# Nanobody substitutions against an Actinoplanes DUF4375 protein

The starting design was a 114-residue nanobody (VHH), modelled with its CDR loops and part of its framework against a DUF4375 domain-containing protein from Actinoplanes. The target sequence may be just one domain of that protein.

Target: MADRDVLRDVWNRACEDEGTGVGDRHLSALLLVDGMVQNGGPNHAADSCEPGQIAAAAAAARYFGMGDLAALIEELPTAASDSGDENAEDRLSAAYHRLMPDGERLDAAFAARYDAAPEDFDPVES

Starting nanobody: DVQLQESGGGLVQAGGSLRLSCAASGSTSLIDYMGWWRQAPGKEREFVARIAGSGNSYLADSVKGRFTISIDSAENTLALQMNRLKPEDTAVYYCFAHAFFNYWGQGTQVTVSS

This is the structural model for those sequences.
Amino acid sequence: MADRDVLRDVWNRACEDEGTGVGDRHLSALLLVDGMVQNGGPNHAADSCEPGQIAAAAAAARYFGMGDLAALIEELPTAASDSGDENAEDRLSAAYHRLMPDGERLDAAFAARYDAAPEDFDPVES
Amino acid sequence: DVQLQESGGGLVQAGGSLRLSCAASGSTSLIDYMGWWRQAPGKEREFVARIAGSGNSYLADSVKGRFTISIDSAENTLALQMNRLKPEDTAVYYCFAHAFFNYWGQGTQVTVSS
């Protein structure tokens, strides 16, 4: 089981869009979109992220074993300002909250993947 | 590490108001959002509200329109303004802060008498 300090270092590196391993790249992609949803809701994520970033975040959610979250991330563009779906923001906000109420699920999924495949992540100097 | 200290709980009559506070100290620059959960005796814990540094917030349906969540980023102090309180709001209210994993406060009791 990886040390909590190691996991935090990898997480913080991903927040800065650093790290070159496949696990680092997935974590960065997922944290970008999750951060947009947390800071401005599905509409903000849909308006701020490019289609490629949405696709990368969905792939990252699957990499971390969160297929339900991946499917929800793929729906985020329906909340875009120009989409015409006036109910999407409320619907997607509620759905996202159900899957991600406080971050514990993502934290656990990341930790589990790191433990299973530490080679997917760049080394961390202790 | 982050330490969270809640305050502001107490006994109030139905229809009244309370303001809960949660002061964060320690390695607070890593916190990305904060919020509140509550737990009534014999029940599962229940999400109340969260707020990101941007000011974006999400409140549970059961408290929308009655509760307001806010954060003073200069003091790292989270607040929950609770208006038009009901007996159903009786619970221990827990502050949390997310910075990879969650940090939790000790809880503060809110009791709403009918």

Numbering is sequential along each chain, with no antibody scheme. All structures and binding changes described here are computational predictions, not observations.

In CDR3, F100 lay against the target's helical residues L7, R8, W11, D107 and F110. Beside it, binder H98 and the F101 backbone hydrogen-bonded to target D107, and F101 touched target R4. In CDR2, A52, S54 and N56 lined the target's Q38–G40 stretch, R50 hydrogen-bonded to target Q38 and H97, and Y58 rested on target S93 and H97. Binder Y33, W37 and F96 gathered around the target's P101–G103 loop, while framework F47 met target H97.

Each candidate was made from, and compared with, the best design at that point, called the parent sequence.

## N56→S

The candidate carrying N56→S in CDR2 ranked far worse than the parent sequence. Asparagine had hydrogen-bonded to the backbone of target Q38 and lain against N39 and G40, whereas serine only grazed this stretch, probably being too short to cover it. Binder R45 also lost its salt bridge to target E104, and binder Y103 its hydrogen bond to target R8.

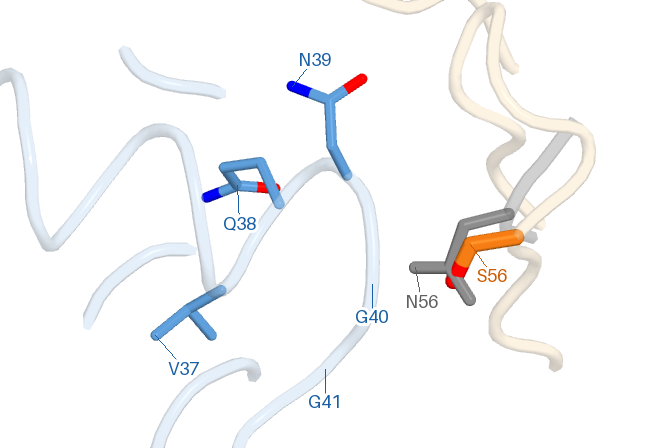
N56→S beside target V37–G41, with the old side chain in gray, the new one in orange and target residues in blue. Each close-up shows one of several predicted models, with close polar atoms joined by dashes; some don't hold up in repeat predictions, and the text doesn't count them.

## F100→L

With F100→L in CDR3, the ranking stayed about level. Leucine met the same target residues as phenylalanine: L7, R8, W11, D107 and F110. Binder F101 gained contact with target L7, while binder H98 lost contact with target W11. In this setting a smaller hydrophobic side chain apparently sufficed, but the parent sequence kept F100.

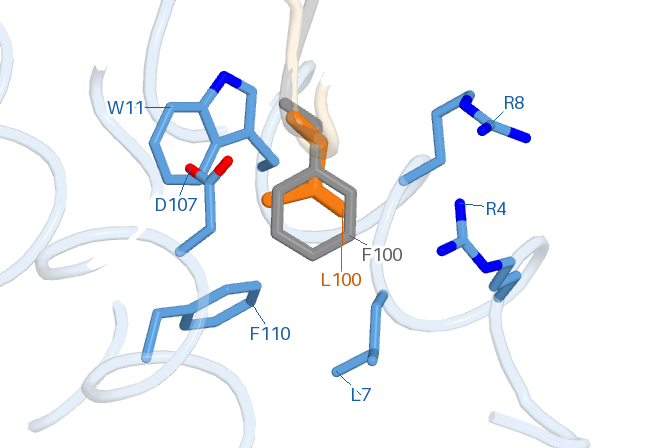
F100→L with target R4, L7, R8, W11, D107 and F110.

## Y58→L, F100→Y and Y103→V

Together, Y58→L, F100→Y and Y103→V ranked far worse, and no reliable binding arrangement was predicted. The substitutions removed the ring lying on target S93 and H97, added a hydroxyl to the ring near target L7 and F110, and took away the side chain bonded to target R8. Their separate effects could not be told apart.

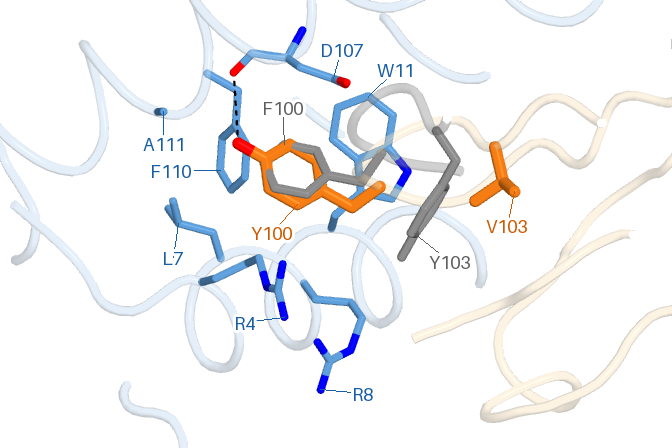
F100→Y and Y103→V with target R4, L7, R8, W11, D107, F110 and A111.

## L30→S

L30→S in CDR1 left the ranking essentially unchanged and was not kept. Both leucine and serine only brushed target N12, so this peripheral position seemed to contribute little. The salt bridge between binder R45 and target E104 disappeared here too, suggesting that it was dispensable.

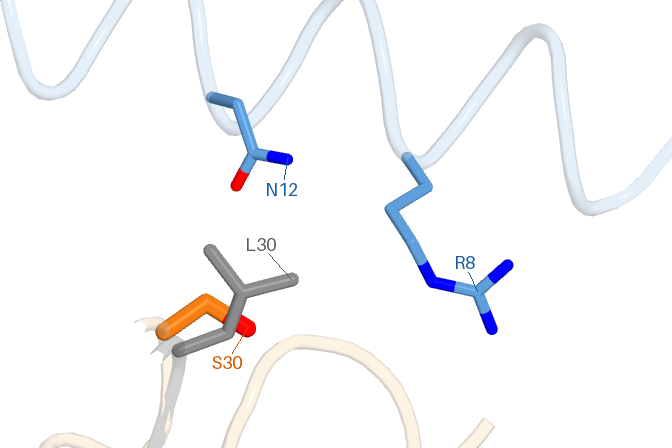
L30→S near target R8 and N12.

## H98→Y

The CDR3 substitution H98→Y ranked on a par with the parent sequence, which stayed in place. Like histidine, tyrosine lay against target W11 and G103 and hydrogen-bonded to D107, and it also packed against that aspartate. Nearby changes may have balanced out: binder N102 gained a hydrogen bond to target D102, for example, while the binder's F101 backbone lost its bond to target D107.

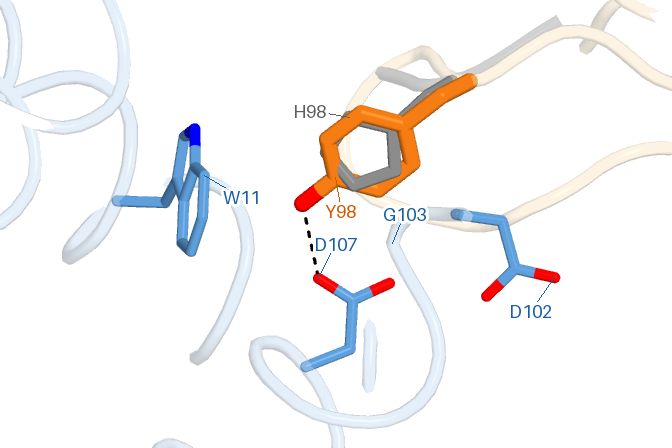
H98→Y with target W11, D102, G103 and D107.

## F100→N

F100→N ranked worse. Asparagine still touched target R8 and W11 but no longer reached L7, D107 or F110, and the neighbouring F101 backbone let go of target D107. New hydrogen bonds from binder R50 and N102 evidently did not compensate. A small polar amide is probably a poor match for a patch lined by leucine and aromatic rings.

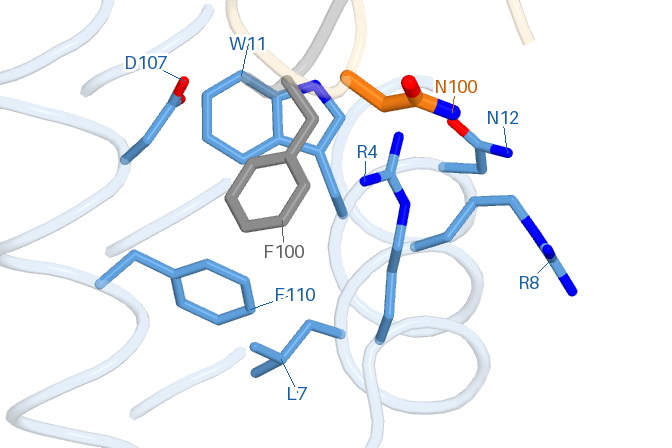
F100→N with target R4, L7, R8, W11, N12, D107 and F110.

## S54→R

Making S54→R in CDR2 gave a candidate that ranked worse than the parent sequence. Serine had both touched target N39 and hydrogen-bonded to its backbone. Arginine kept the contact without the bond, and binder Y58 slipped off target S93. The long side chain found no new partner and may have fitted poorly so close to the target's main chain.

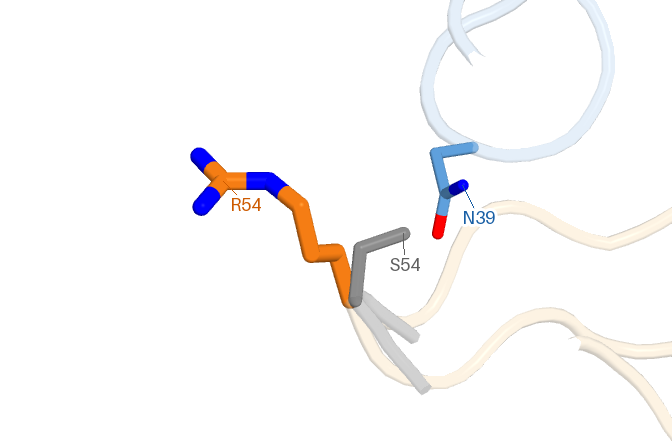
S54→R beside target N39.

## N56→R

N56→R ranked about the same as the parent sequence. Arginine gave up the hydrogen bond to the target's Q38 backbone but covered N39, G40 and G41, formed a salt bridge with target E89 and hydrogen-bonded to target S93. These extra contacts brought no predicted gain, perhaps because immobilising and desolvating a flexible, charged side chain is costly. N56 was retained.

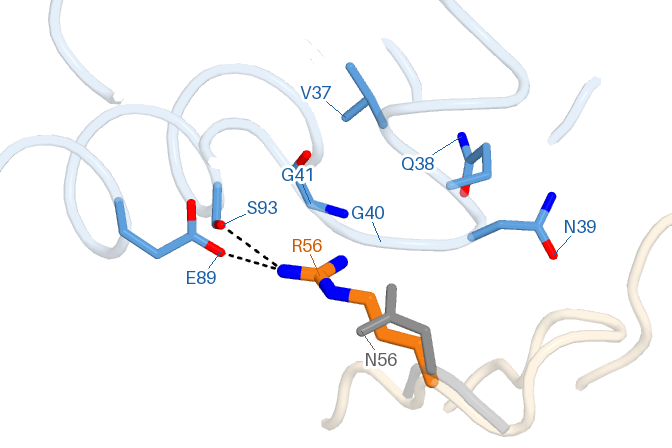
N56→R with target V37–G41, E89 and S93.

## H98→N

The H98→N candidate ranked far worse. Histidine's packing on target W11 and G103 and its hydrogen bond to D107 all vanished, leaving asparagine with a bond to the target's D102 backbone. Since tyrosine had reached D107 and held its rank, the likely problem was that asparagine was too short to span this gap.

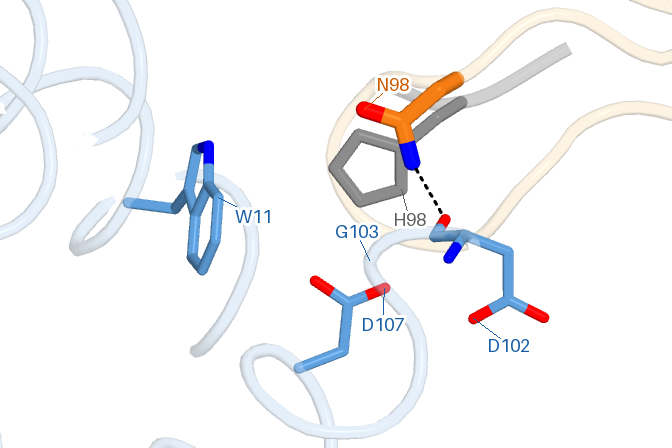
H98→N with target W11, D102, G103 and D107.

## Y58→K, A99→Q and N102→H

Combining Y58→K, A99→Q and N102→H produced a candidate that ranked far worse and could not be placed on the target with confidence. In the parent sequence, binder A99 had no stable target contact and N102 only skimmed target D102, E104 and D107. Losing the Y58 ring from target S93 and H97 was a plausible cause, but so was crowding from the larger CDR3 residues.

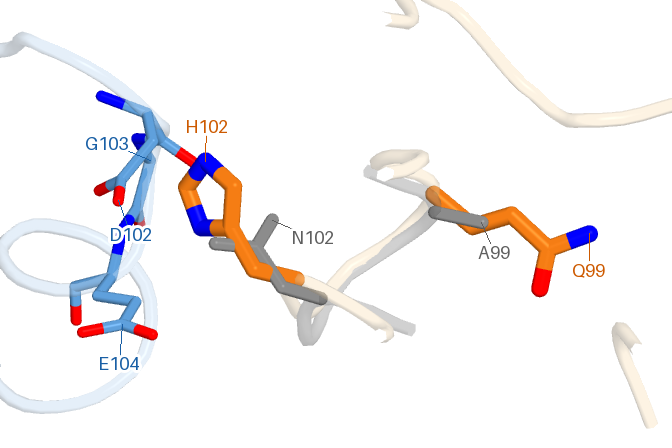
N102→H and A99→Q near target D102, G103 and E104, with the candidate laid onto the earlier design's pose.

## H98→R

H98→R ranked better and became the parent sequence. Arginine replaced histidine's hydrogen bond to target D107 with a salt bridge, kept the packing on target G103 and added a bond to its backbone. Contact with target W11 was lost, as were binder Y33's contacts with target D102 and G103 and the bridge from binder R45 to target E104.

The substitutions at position 98 suggested that reaching the D107 carboxylate mattered more than touching W11, and that a positive charge suited it best.

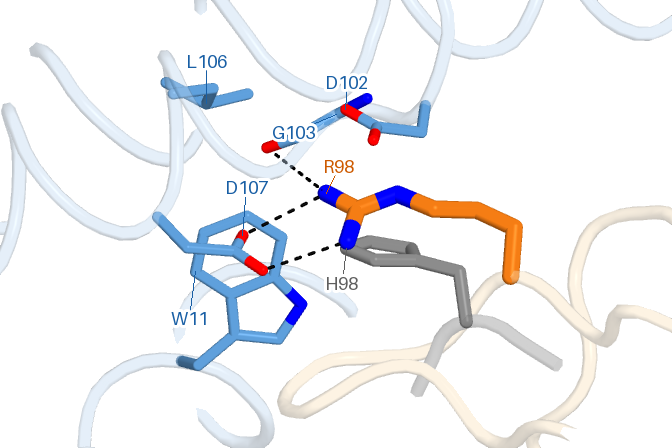
H98→R with target W11, D102, G103, L106 and D107.

## Y33→L, R50→T and F101→S

Against the new parent sequence, Y33→L, R50→T and F101→S together ranked far worse, with no dependable model of the complex. Binder Y33 had rested on target Q38, R50 had hydrogen-bonded to target Q38 and H97, and F101 had leaned on target R4. Shrinking them all at once probably removed too much support, although no single substitution could be blamed.

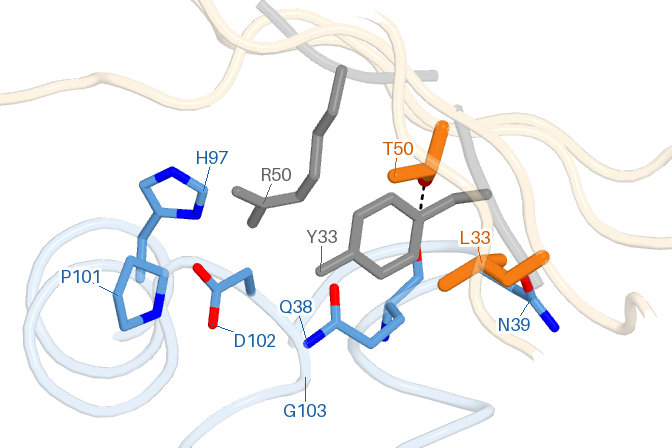
Y33→L and R50→T with target Q38, N39, H97, P101, D102 and G103.

## N56→H

With N56→H, the candidate ranked better, and it took over as the parent sequence. By this stage asparagine lay against target N39 and G40 without its earlier bond to Q38. Histidine extended the packing to target G41 and hydrogen-bonded to that residue's backbone.

Glycines leave the main chain exposed, which can suit a flat, polar ring. Histidine may have offered the coverage that serine lacked without the flexibility of arginine.

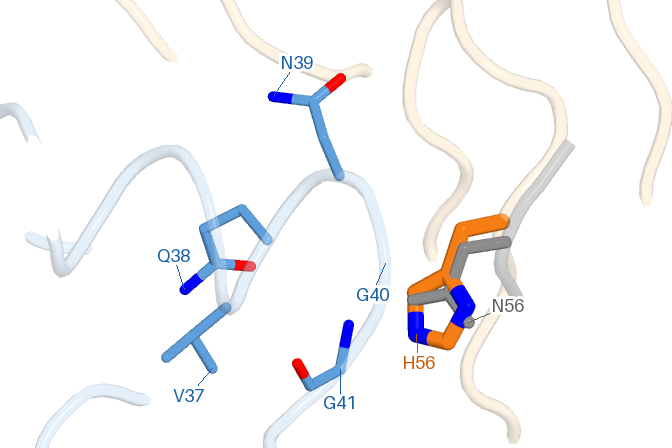
N56→H beside target V37–G41.

## D32→S, S57→T and F101→L

The candidate with D32→S, S57→T and F101→L ranked better, and all three substitutions were carried forward. Binder D32 had sat near target D34, so the neutral serine, which made no lasting contact, may have relieved a repulsion. Neither serine nor threonine at position 57 engaged the target steadily. Binder L101 kept the packing on target R4, and its backbone regained the hydrogen bond to target D107, which the parent sequence lacked. The gain could not be assigned to any one substitution.

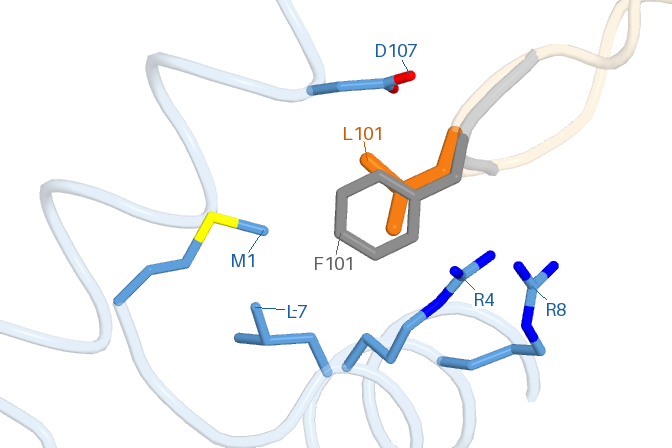
F101→L with target M1, R4, L7, R8 and D107.

## S54→N

S54→N ranked worse than the parent sequence. Asparagine touched target N39 and hydrogen-bonded to its backbone just as serine had, so the contacts did not explain the drop. Taken with the arginine result, it hinted that this CDR2 position prefers a small side chain.

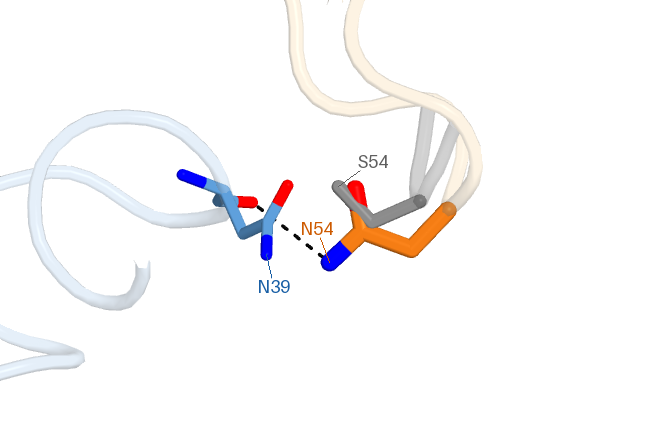
S54→N beside target N39.

## F100→L with R98 and L101

Made in the current parent sequence, F100→L ranked far worse. This time leucine touched target R8, W11 and N12 but lost L7, D107 and F110. The binder's L101 backbone also lost its bond to target D107, and binder W37 parted from target D102, although R98 gained a bond to the D102 backbone.

The same substitution had been neutral in the starting design. With its neighbours changed, CDR3 may have depended more on the phenylalanine ring to stay seated.

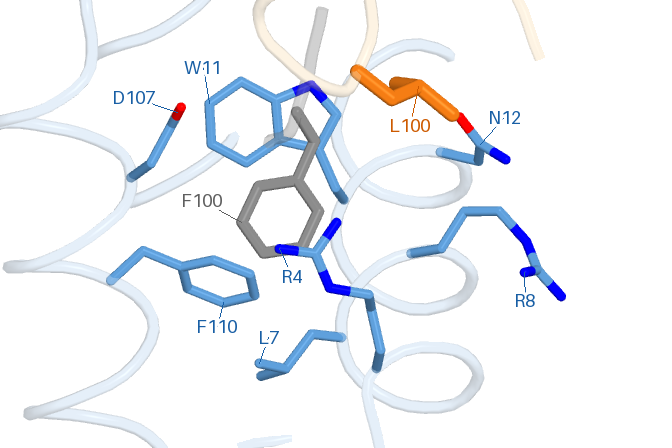
F100→L with target R4, L7, R8, W11, N12, D107 and F110.

## A52→T, H56→N and L101→F

A52→T, combined with the reversions H56→N and L101→F, ranked far worse. Threonine only grazed target Q38 and N39, where alanine had sat against N39. Binder N56 touched N39 but not G40 or G41, and binder S54 lost its packing on N39. In CDR3, F101 stayed on target R4 without the backbone bond to D107. The branched threonine may have pushed CDR2 away, but its effect could not be separated from the reversions.

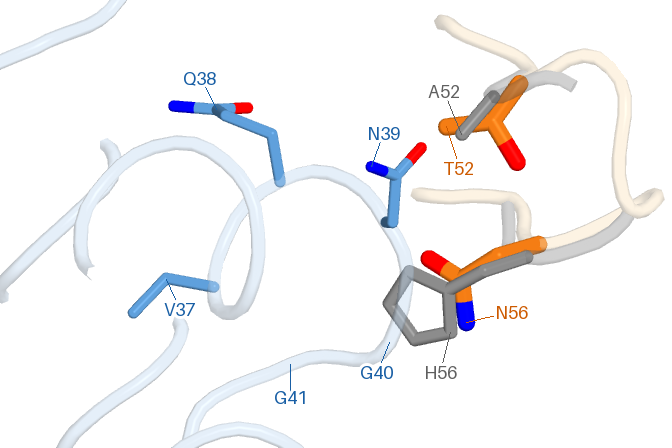
H56→N and A52→T beside target V37–G41.

## The final design

The best design carried D32→S, N56→H, S57→T, H98→R and F101→L. It ranked far better than the starting design, and its interface was predicted with confidence.

Final nanobody: DVQLQESGGGLVQAGGSLRLSCAASGSTSLISYMGWWRQAPGKEREFVARIAGSGHTYLADSVKGRFTISIDSAENTLALQMNRLKPEDTAVYYCFARAFLNYWGQGTQVTVSS

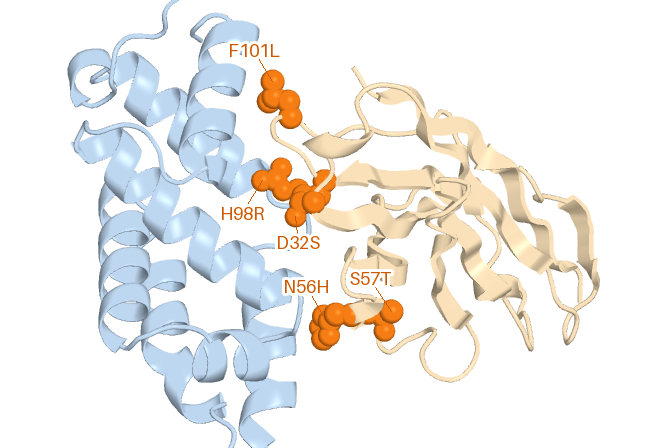
The whole final complex, with the target in pale blue, the binder in pale orange and side chains that differ from the start as orange spheres.

## What the predictions favor

In CDR3, the predictions favored arginine at position 98, paired with target D107, and phenylalanine at 100, against target L7, R8, W11 and F110. Asparagine was disfavored at both, and leucine at 100 was tolerated only in the starting background. Binder L101 supported this region by touching target R4 and bonding to D107 through its backbone.

In CDR2, they favored a small serine at 54, bonded to the target's N39 backbone, and histidine at 56 across N39–G41. Histidine's bond to G41 was absent from the final model, so coverage may be the more durable feature. The changes to avoid were enlarging position 54 and shortening position 56 to serine.

Other preferences were less certain because they rested on combined substitutions. They pointed to keeping the binder's Y33 and R50 at target Q38, its Y58 ring on target S93 and H97, and its small A52 against target N39, while avoiding a negative charge at position 32 near target D34. Binder W37, F47 and F96 also supplied aromatic contacts to the target's H97–D102 region, but were never varied.